Mutating an antibody Fv against glycine cleavage system H protein

The target was the glycine cleavage system H protein of Hyalella azteca: GRKFSDKHEWVEVSGSSGKIGITNYAQDALGDIVYAQLPELDSEFSQGDECGALESVKAASELYCPVSGRVTEVNSAAEDQPSLINKSCYDEGWLFKVELTKPEELDGLMDETAYKNFVRSLTDS

The starting Fv, numbered sequentially along each chain, was: VH: EVHLVESGGALVKPGGSLKLSCAASGFTFSKGLSSWVRQTPDKRLEWVATINPAGNPTYYPDSVKGQFTISRDNAKNTLYLQMSSLKSEDTAMYYCSIRLRLSLYYWGQGTSVTVSS VL: DVLMTQTPLSLPVSLGDQASISCKSSQSLLSFLGTNYLEWYLQKPGQSPKLLVYKGSNLFSGVPDRFSGSGSGTDFTLKISRVEAEDLGTYYCFQSLYINGAFGGGTKLEIK

Structure prediction before any mutation:
């Protein structure tokens, strides 16, 4: 299953590779995304590093890399047509992939149940 | 290092047209969100156009919508501003600006446009 | 459009004084992640504007630590703890949350 950060990003692991995107909560909070600035290939990030940005006409947010890794793939479909992120944030609207450099960091991320509870706490406050 | 050089500023008569250029180097131009900002003689700064890296969409404030057209040629690393129906209030120093990360803008040195009879 | 209001418009100081500049926006500049998208720029005579502070309180590389930014949402402040001659010029706030950015009207810091 996916792991989630408190910055509303998800990681889906396959072997030593992690696919990264934003959650439905984040895409809804942004609204219709018109610009996606995704990280460059071969960039290296530590967990929590700023690695990109998403913008709508009414809002902006940085992306914070949820795990340490080196960027191996960038979803050009999401760069070319950012509305894909709104339409399919868990599937076709993925953002980039990393080669994990500290896979133990996954243990500190939320599972789906914990993330749902986290989101509930934000909306109930 | 990011380097931006504006050109094309001139003295023009009211109702005239002018096309400004901005030559970019030292970064991947095709990845940057690009803008034009003007500074009027009273020192006020006004954003006047933004263009996404792919060339669309474009964004304008109401004050210049329909009058200014921003465009880019990524093969030439050049940003353009086409201005038409120029008025005296369009007199300003025009700056090219590039954003590579949110909140982090780089600026050129500007090109001067004067609209006068 | 987001309206950005700076006060004062002119701020005469003696060298070594503390200076404080206010910027208020007509709309909150706080993102859903709690980041404030407010920048401060300094324009010295004959130069283009130069970034001092981004995201409300972060000093840009090379900016002396006598500068500090604070505030959140709609109310922001730039402080200079001890004004030096190189700090003279015009200060602008800028909102970067909306893709259609907006500047404040400027504050001229000058010797009295």
């Amino acid at each position: 299953g996916r792991k989630f950060s408190d910055k509303h990003e998800w990681v889906e692991v396959s072997g030593s590779s992690g696919k990264i995107g934003i959650t439905n909560y984040a895409q809804d909070a942004l609204g219709d995304i018109v610009y996606a600035q995704l990280p460059e290939l071969d960039s290296e990030f530590s967990q929590g590093d700023e690695c990109g940005a998403l913008e709508s006409v009414k809002a902006a947010s940085e992306l914070y890399c949820p795990v340490s890794g080196r960027v191996t793939e960038v979803n050009s479909a999401a760069e070319d047509q950012p509305s894909l992120i709104n339409k399919s944030c868990y599937d076709e609207g993925w953002l980039f992939k990393v080669e994990l450099t500290k896979p133990e960091e996954l243990d500190g991320l939320m599972d789906e149940t914990a993330y749902k509870n986290f989101v509930r706490s934000l909306t109930d406050s | 290092e990011v380097h931006l050089v504006e050109s094309g500023g001139a003295l023009v008569k009211p109702g005239g047209s002018l096309k400004l250029s901005c030559a970019a180097s030292g970064f991947t131009f095709s990845k940057g969100l690009s803008s034009w900002v003007r500074q009027t003689p009273d020192k006020r700064l006004e954003w006047v156009a933004t263009i996404n890296p792919a060339g669309n969409p474009t964004y304008y404030p109401d004050s210049v919508k329909g009058q200014f057209t921003i465009s880019r040629d990524n093969a030439k690393n050049t940003l353009y501003l086409q201005m038409s129906s120029l008025k005296s209030e369009d007199t300003a120093m025009y700056y090219c600006s590039i954003r590579l990360r949110l909140s982090l803008y780089y600026w050129g040195q500007g090109t001067s446009v004067t609209v006068s009879s | 459009d987001v309206l950005m209001t700076q006060t004062p418009l002119s701020l005469p100081v003696s060298l070594g004084d503390q200076a404080s500049i206010s910027c208020k926006s007509s709309q909150s500049l706080l993102s859903f992640l709690g980041t404030n998208y407010l920048e401060w720029y300094l324009q010295k005579p004959g130069q283009s504007p130069k970034l001092l502070v981004y995201k409300g309180s972060n000093l840009f590389s090379g900016v002396p630590d006598r500068f500090s930014g604070s505030g959140s949402g709609t109310d922001f402040t730039l402080k200079i703890s001890r004004v030096e001659a190189e700090d003279l010029g015009t200060y602008y706030c800028f909102q970067s949350l909306y893709i259609n950015g907006a500047f404040g009207g400027g504050t001229k810091l000058e010797i009295k």

All structures and binding changes here are computed predictions, not experimental observations.

The first variant, VH leucine 102 to tryptophan, was predicted to leave binding about unchanged and was not kept. The leucine in CDR-H3 had packed against the target's Ala53, Glu55, Ala60, Ser61 and Glu62. The larger ring kept only Ala53 but reached Glu50 and Cys51, apparently an even trade.

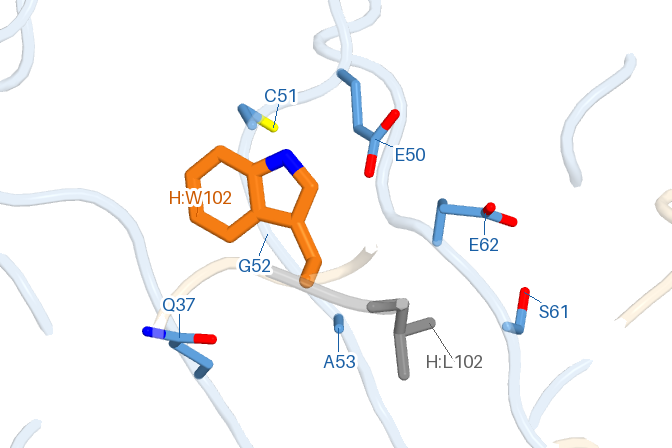
VH leucine 102 to tryptophan near target Glu50, Cys51 and Ala53, with the old side chain gray, the new one orange and target residues blue. The close-ups each come from a single predicted structure, whose polar contacts are dashed; the discussion ignores those that don't recur across predictions.

VH lysine 31 to glutamate, with VL leucine 33 to serine, scored below the starting design. The CDR-H1 lysine had formed a salt bridge with target Glu79, whereas the glutamate sat near Glu40, where repulsion was likely. The serine in CDR-L1 kept the leucine's contacts with target Lys7 and Tyr64 and added hydrogen bonds, but VH Arg99 lost its salt bridge to Glu55.

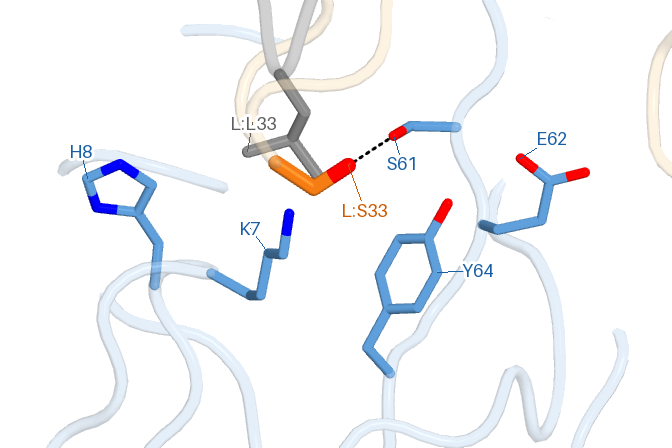
VL leucine 33 to serine, with target Lys7, Ser61 and Tyr64.

VL phenylalanine 32 to proline was predicted to weaken binding severely. This CDR-L1 ring had nestled among the target's His8, Ala26, Ala29, Leu30 and Ser61. The variant could not be placed reliably on the target, but proline probably left that largely nonpolar patch unfilled and may have distorted the loop.

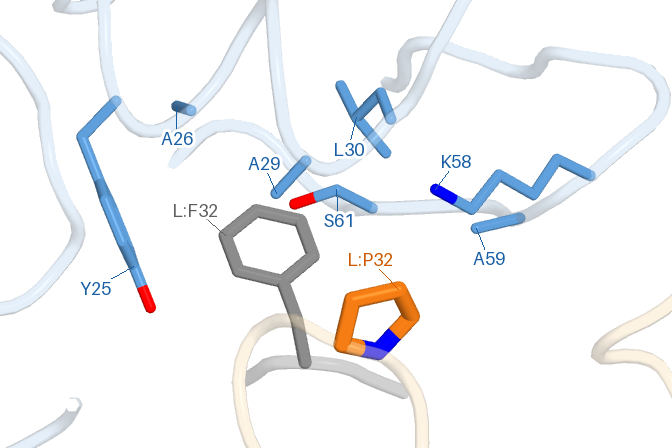
VL phenylalanine 32 to proline, with target Ala26, Ala29, Leu30 and Ser61.

Combining VH lysine 31 to arginine with VL isoleucine 99 to glycine was computed to be highly unfavorable. The arginine preserved the bridge to target Glu79 and also reached Leu38 and Glu40. The glycine, however, all but gave up the isoleucine's packing on target Val57, and its CDR-L3 neighbors lost Lys58 and Ala59. A loosened loop was a plausible cause, though neither mutation was tested alone.

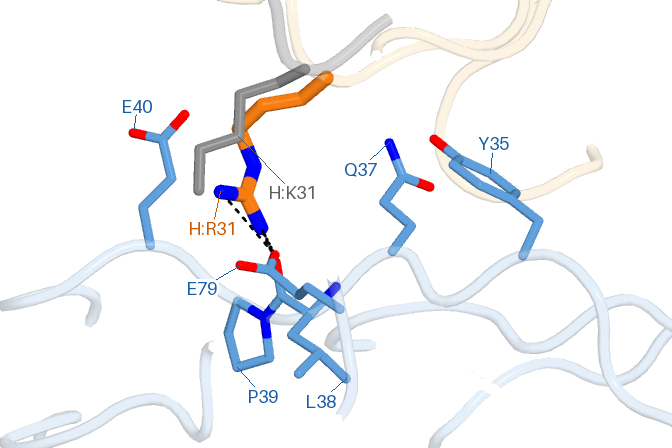
VH lysine 31 to arginine, with target Tyr35, Leu38, Glu40 and Glu79.

Pairing VH lysine 31 to arginine with VL leucine 33 to alanine was predicted to diminish binding. Here the arginine hydrogen-bonded to target Gln37 and Leu38 but missed Glu79, and the short alanine held Lys7 without reaching Tyr64. New VL contacts evidently did not offset these losses and those of VH at target Val34 and Glu55.

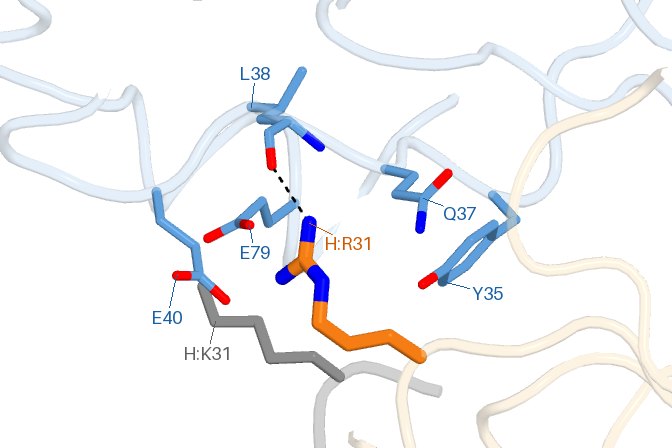
VH lysine 31 to arginine, with target Gln37, Leu38 and Glu79.

VL leucine 33 to phenylalanine, with VL tyrosine 98 to glutamate, scored below the starting design. The glutamate gained a salt bridge to target Lys58. The new ring, though, lay against target His8 and Ser61 instead of Lys7 and Tyr64, while VL Phe32 lost Leu30 and Ser61, suggesting that the adjacent rings competed for space.

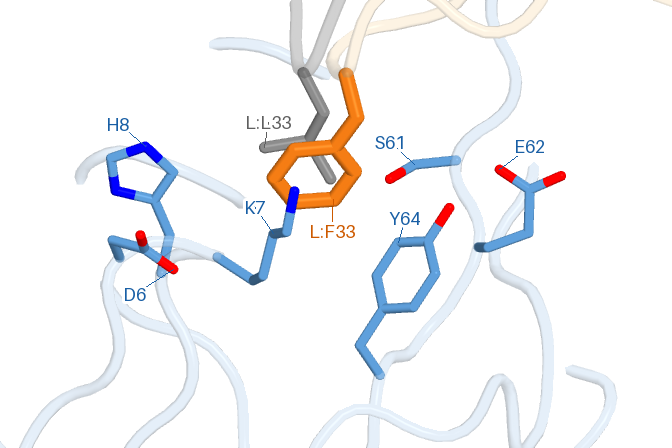
VL leucine 33 to phenylalanine, with target Lys7, His8, Ser61 and Tyr64.

VH arginine 99 to glutamine, with VL isoleucine 99 to leucine, was computed to be roughly neutral and was set aside. The salt bridge to target Glu55 disappeared, and the leucine packed on Glu55 in place of Val57. Either the bridge was worth little or the repacking compensated.

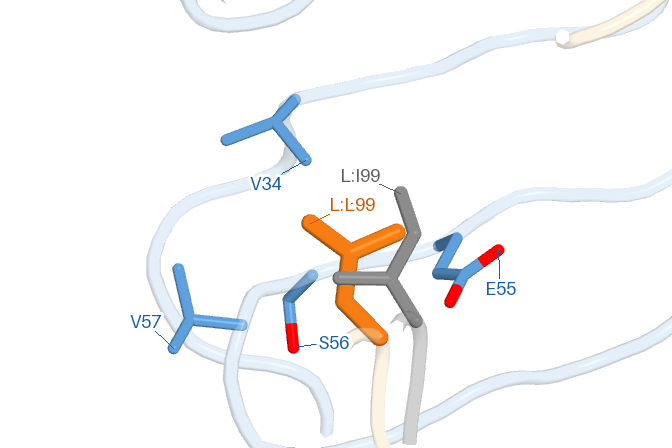
VL isoleucine 99 to leucine, with target Glu55 and Val57.

VL phenylalanine 32 to leucine, together with VL leucine 97 to tryptophan, was predicted to diminish binding sharply. The tryptophan retained target Ala59 and Ala60 and added a main-chain hydrogen bond to Ala60. The new leucine touched target His8, Tyr25 and Ala29 but lost Ala26, Leu30 and Ser61, hinting that hydrophobicity could not replace the ring's shape.

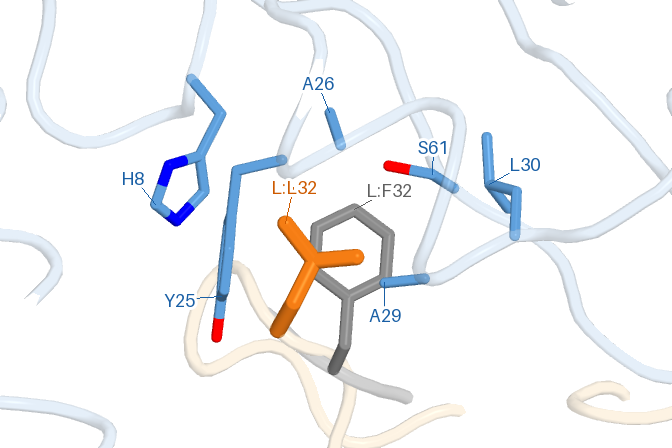
VL phenylalanine 32 to leucine, with target His8, Tyr25, Ala26, Ala29, Leu30 and Ser61.

VL tyrosine 98 to glutamine was predicted to boost binding, and this variant became the current lead. Both side chains packed on target Lys58, so the contacts did not explain the gain. A flexible, polar amide may simply have suited that charged neighbor better.

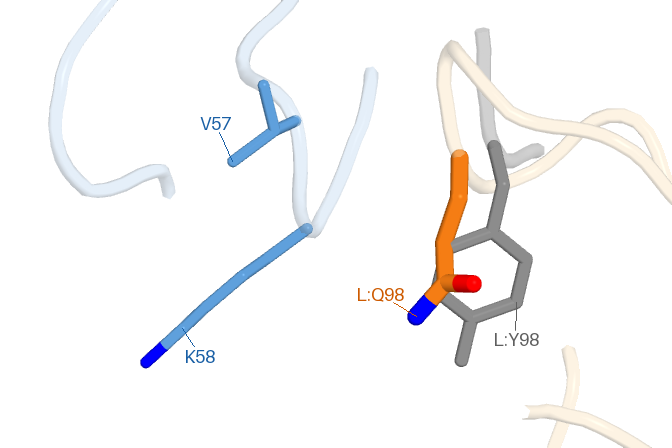
VL tyrosine 98 to glutamine, with target Val57 and Lys58.

VH leucine 102 to tyrosine, with VL phenylalanine 32 to valine, scored below the current lead. Like the earlier tryptophan, the tyrosine shifted toward target Glu50 and Cys51. The valine kept target Ala29, Leu30 and Ser61 and bonded to Ala60 through its backbone, but lost His8 and Ala26. Since a similar VH shift had been tolerated, the missing VL ring was the likelier cause.

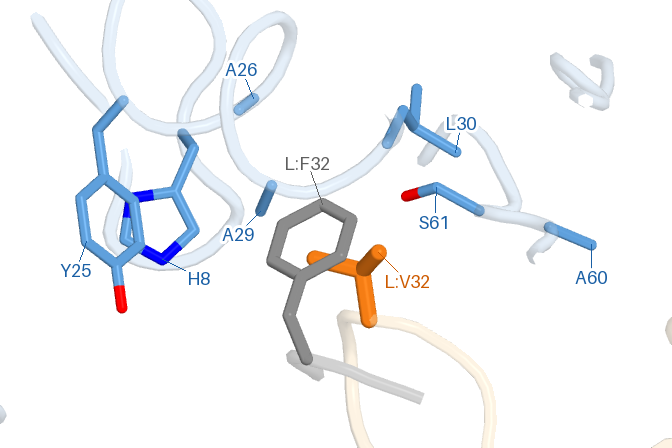
VL phenylalanine 32 to valine, with target His8, Ala26, Ala29, Leu30 and Ser61.

VH arginine 99 to leucine, with VL isoleucine 99 to leucine, scored level with the current lead and was not adopted. The bridge to target Glu55 vanished again, and VH Leu100 lost its hydrogen bond to Gln37. The VL leucine packed on target Glu55 and Val57 and bonded to both through its backbone, perhaps balancing the losses.

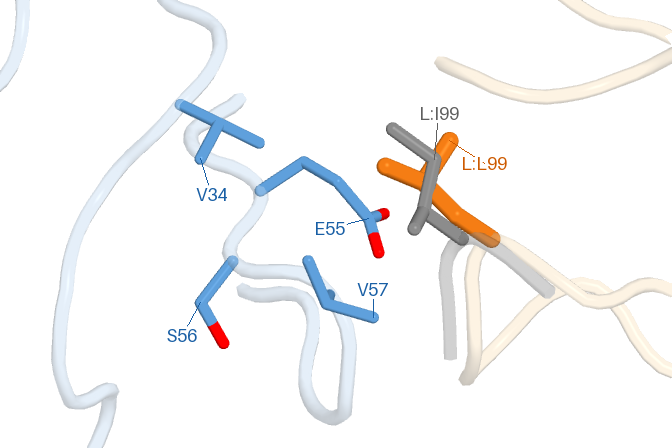
VL isoleucine 99 to leucine, with target Glu55, Ser56 and Val57.

VH glycine 32 to arginine, with VL phenylalanine 32 to tyrosine, was predicted to strengthen binding, and both mutations entered the current lead. The tyrosine preserved all the ring's packing. The arginine only grazed target Tyr35 and Gln37, though its charge may have suited this acidic protein, and VH Arg99 gained packing on Glu55. Neither mutation could be credited alone.

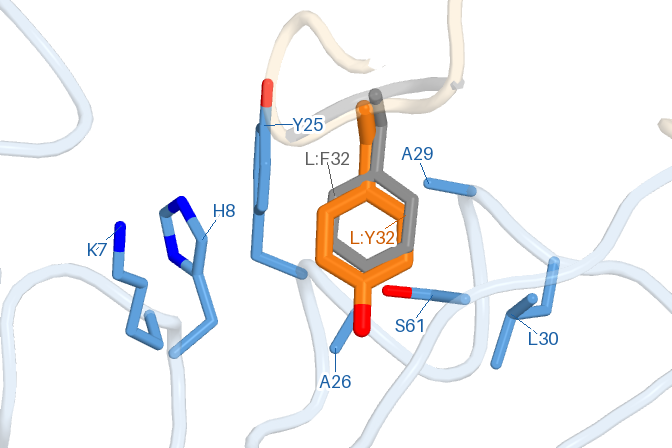
VL phenylalanine 32 to tyrosine, with target His8, Ala26, Ala29, Leu30 and Ser61.

VL serine 31 to asparagine, with VL leucine 97 to tyrosine, was computed to be favorable, and the pair was carried forward. The serine had scarcely reached target Ala60, whereas the longer amide hydrogen-bonded to the Ala60 backbone and to Ser61. The tyrosine extended the leucine's packing from Ala59 onto Ala60, and VL Ile99 gained contacts with Ser56 and Val57. Together they seemed to grip this target loop more closely.

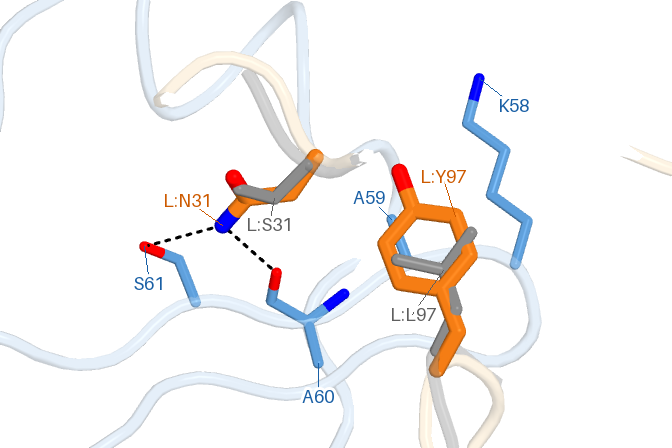
VL leucine 97 to tyrosine and VL serine 31 to asparagine, with target Ala59, Ala60 and Ser61.

VL leucine 33 to tryptophan was predicted to weaken binding relative to the current lead. The indole kept target Lys7 and Tyr64, added His8 and hydrogen-bonded to Ser61. These contacts gave no reason for the decline, although the bulk may have caused strain.

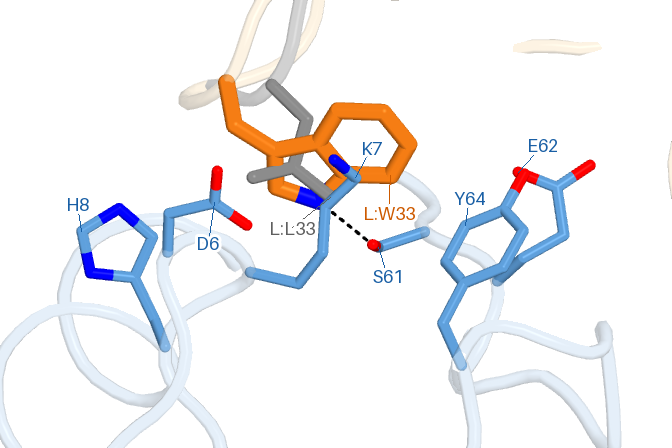
VL leucine 33 to tryptophan, with target Lys7, His8, Ser61 and Tyr64.

VL tyrosine 32 to arginine was computed to be unfavorable. In the current lead, the tyrosine lay among target His8, Tyr25, Ala26, Ala29 and Leu30 and hydrogen-bonded to Ser61. The arginine merely brushed Tyr25 and Ala29, and VL Asn31 also lost its bond to Ser61. A flexible, charged chain was probably a poor match for this patch.

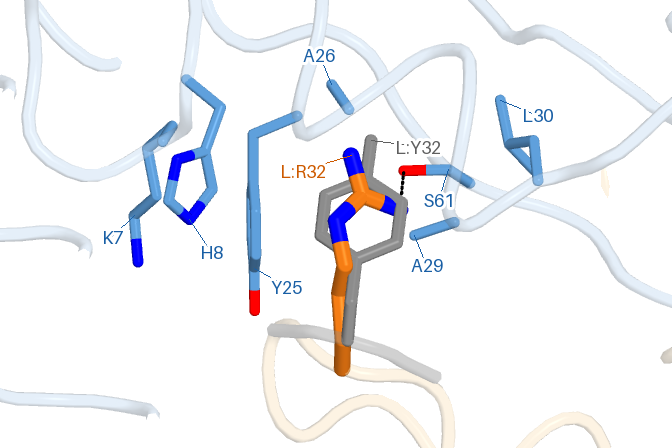
VL tyrosine 32 to arginine, with target His8, Tyr25, Ala26, Ala29, Leu30 and Ser61.

VH arginine 32 to glutamate, with VH leucine 33 to proline, scored below the current lead. The proline still packed on target Tyr35 and the glutamate hardly touched the target, but VH Lys31 lost its bridge to Glu79 and VH Leu100 its bond to Gln37. The reversed charge or a stiffened CDR-H1 could have been responsible.

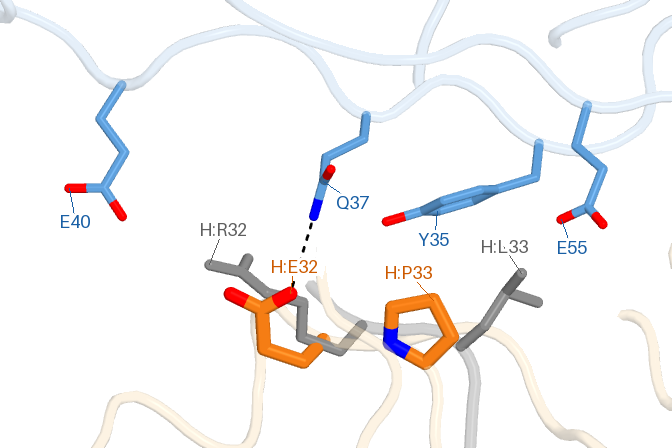
VH leucine 33 to proline and VH arginine 32 to glutamate, with target Tyr35, Gln37 and Glu40.

The best design overall carried VH Arg32 and VL Asn31, Tyr32, Tyr97 and Gln98. It was predicted to bind far more strongly than the starting Fv, with a confidently modelled interface: VH: EVHLVESGGALVKPGGSLKLSCAASGFTFSKRLSSWVRQTPDKRLEWVATINPAGNPTYYPDSVKGQFTISRDNAKNTLYLQMSSLKSEDTAMYYCSIRLRLSLYYWGQGTSVTVSS VL: DVLMTQTPLSLPVSLGDQASISCKSSQSLLNYLGTNYLEWYLQKPGQSPKLLVYKGSNLFSGVPDRFSGSGSGTDFTLKISRVEAEDLGTYYCFQSYQINGAFGGGTKLEIK

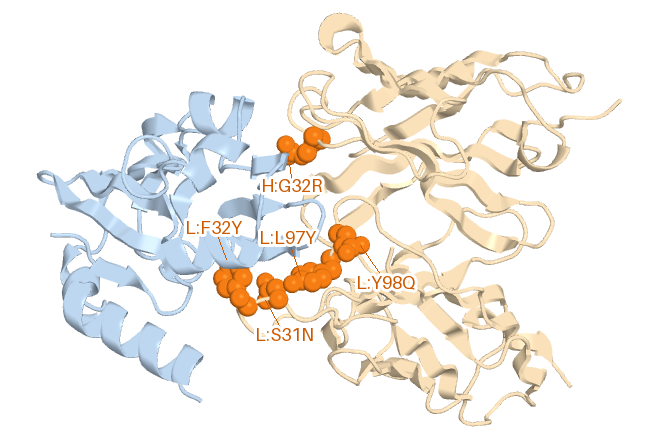
The final complex, with the target pale blue, the Fv pale orange and side chains differing from the start as orange spheres.

For this target, the predictions most clearly favored an aromatic ring at VL 32, filling the patch around target His8, Ala26, Ala29 and Leu30. Along the target stretch from Ser56 to Ser61, they favored a hydrogen-bonding asparagine at VL 31, tyrosine at VL 97, glutamine at VL 98 and an aliphatic side chain at VL 99. Leucine remained the choice at VL 33, against target Lys7 and Tyr64.

Positive charge was preferred at VH 31 and 32, with the lysine bridging to target Glu79, while VH 99 and 102 tolerated some change. VL Tyr37 and Lys55 at target Glu62, and VH Asn52 and Leu100 at Val34 and Gln37, also supported the modelled interface but were never varied.

The predictions argued against proline or arginine at VL 32 and tryptophan at VL 33. On the weaker evidence of paired mutations, they also disfavored aliphatic residues at VL 32, glycine at VL 99, and glutamate or proline in CDR-H1.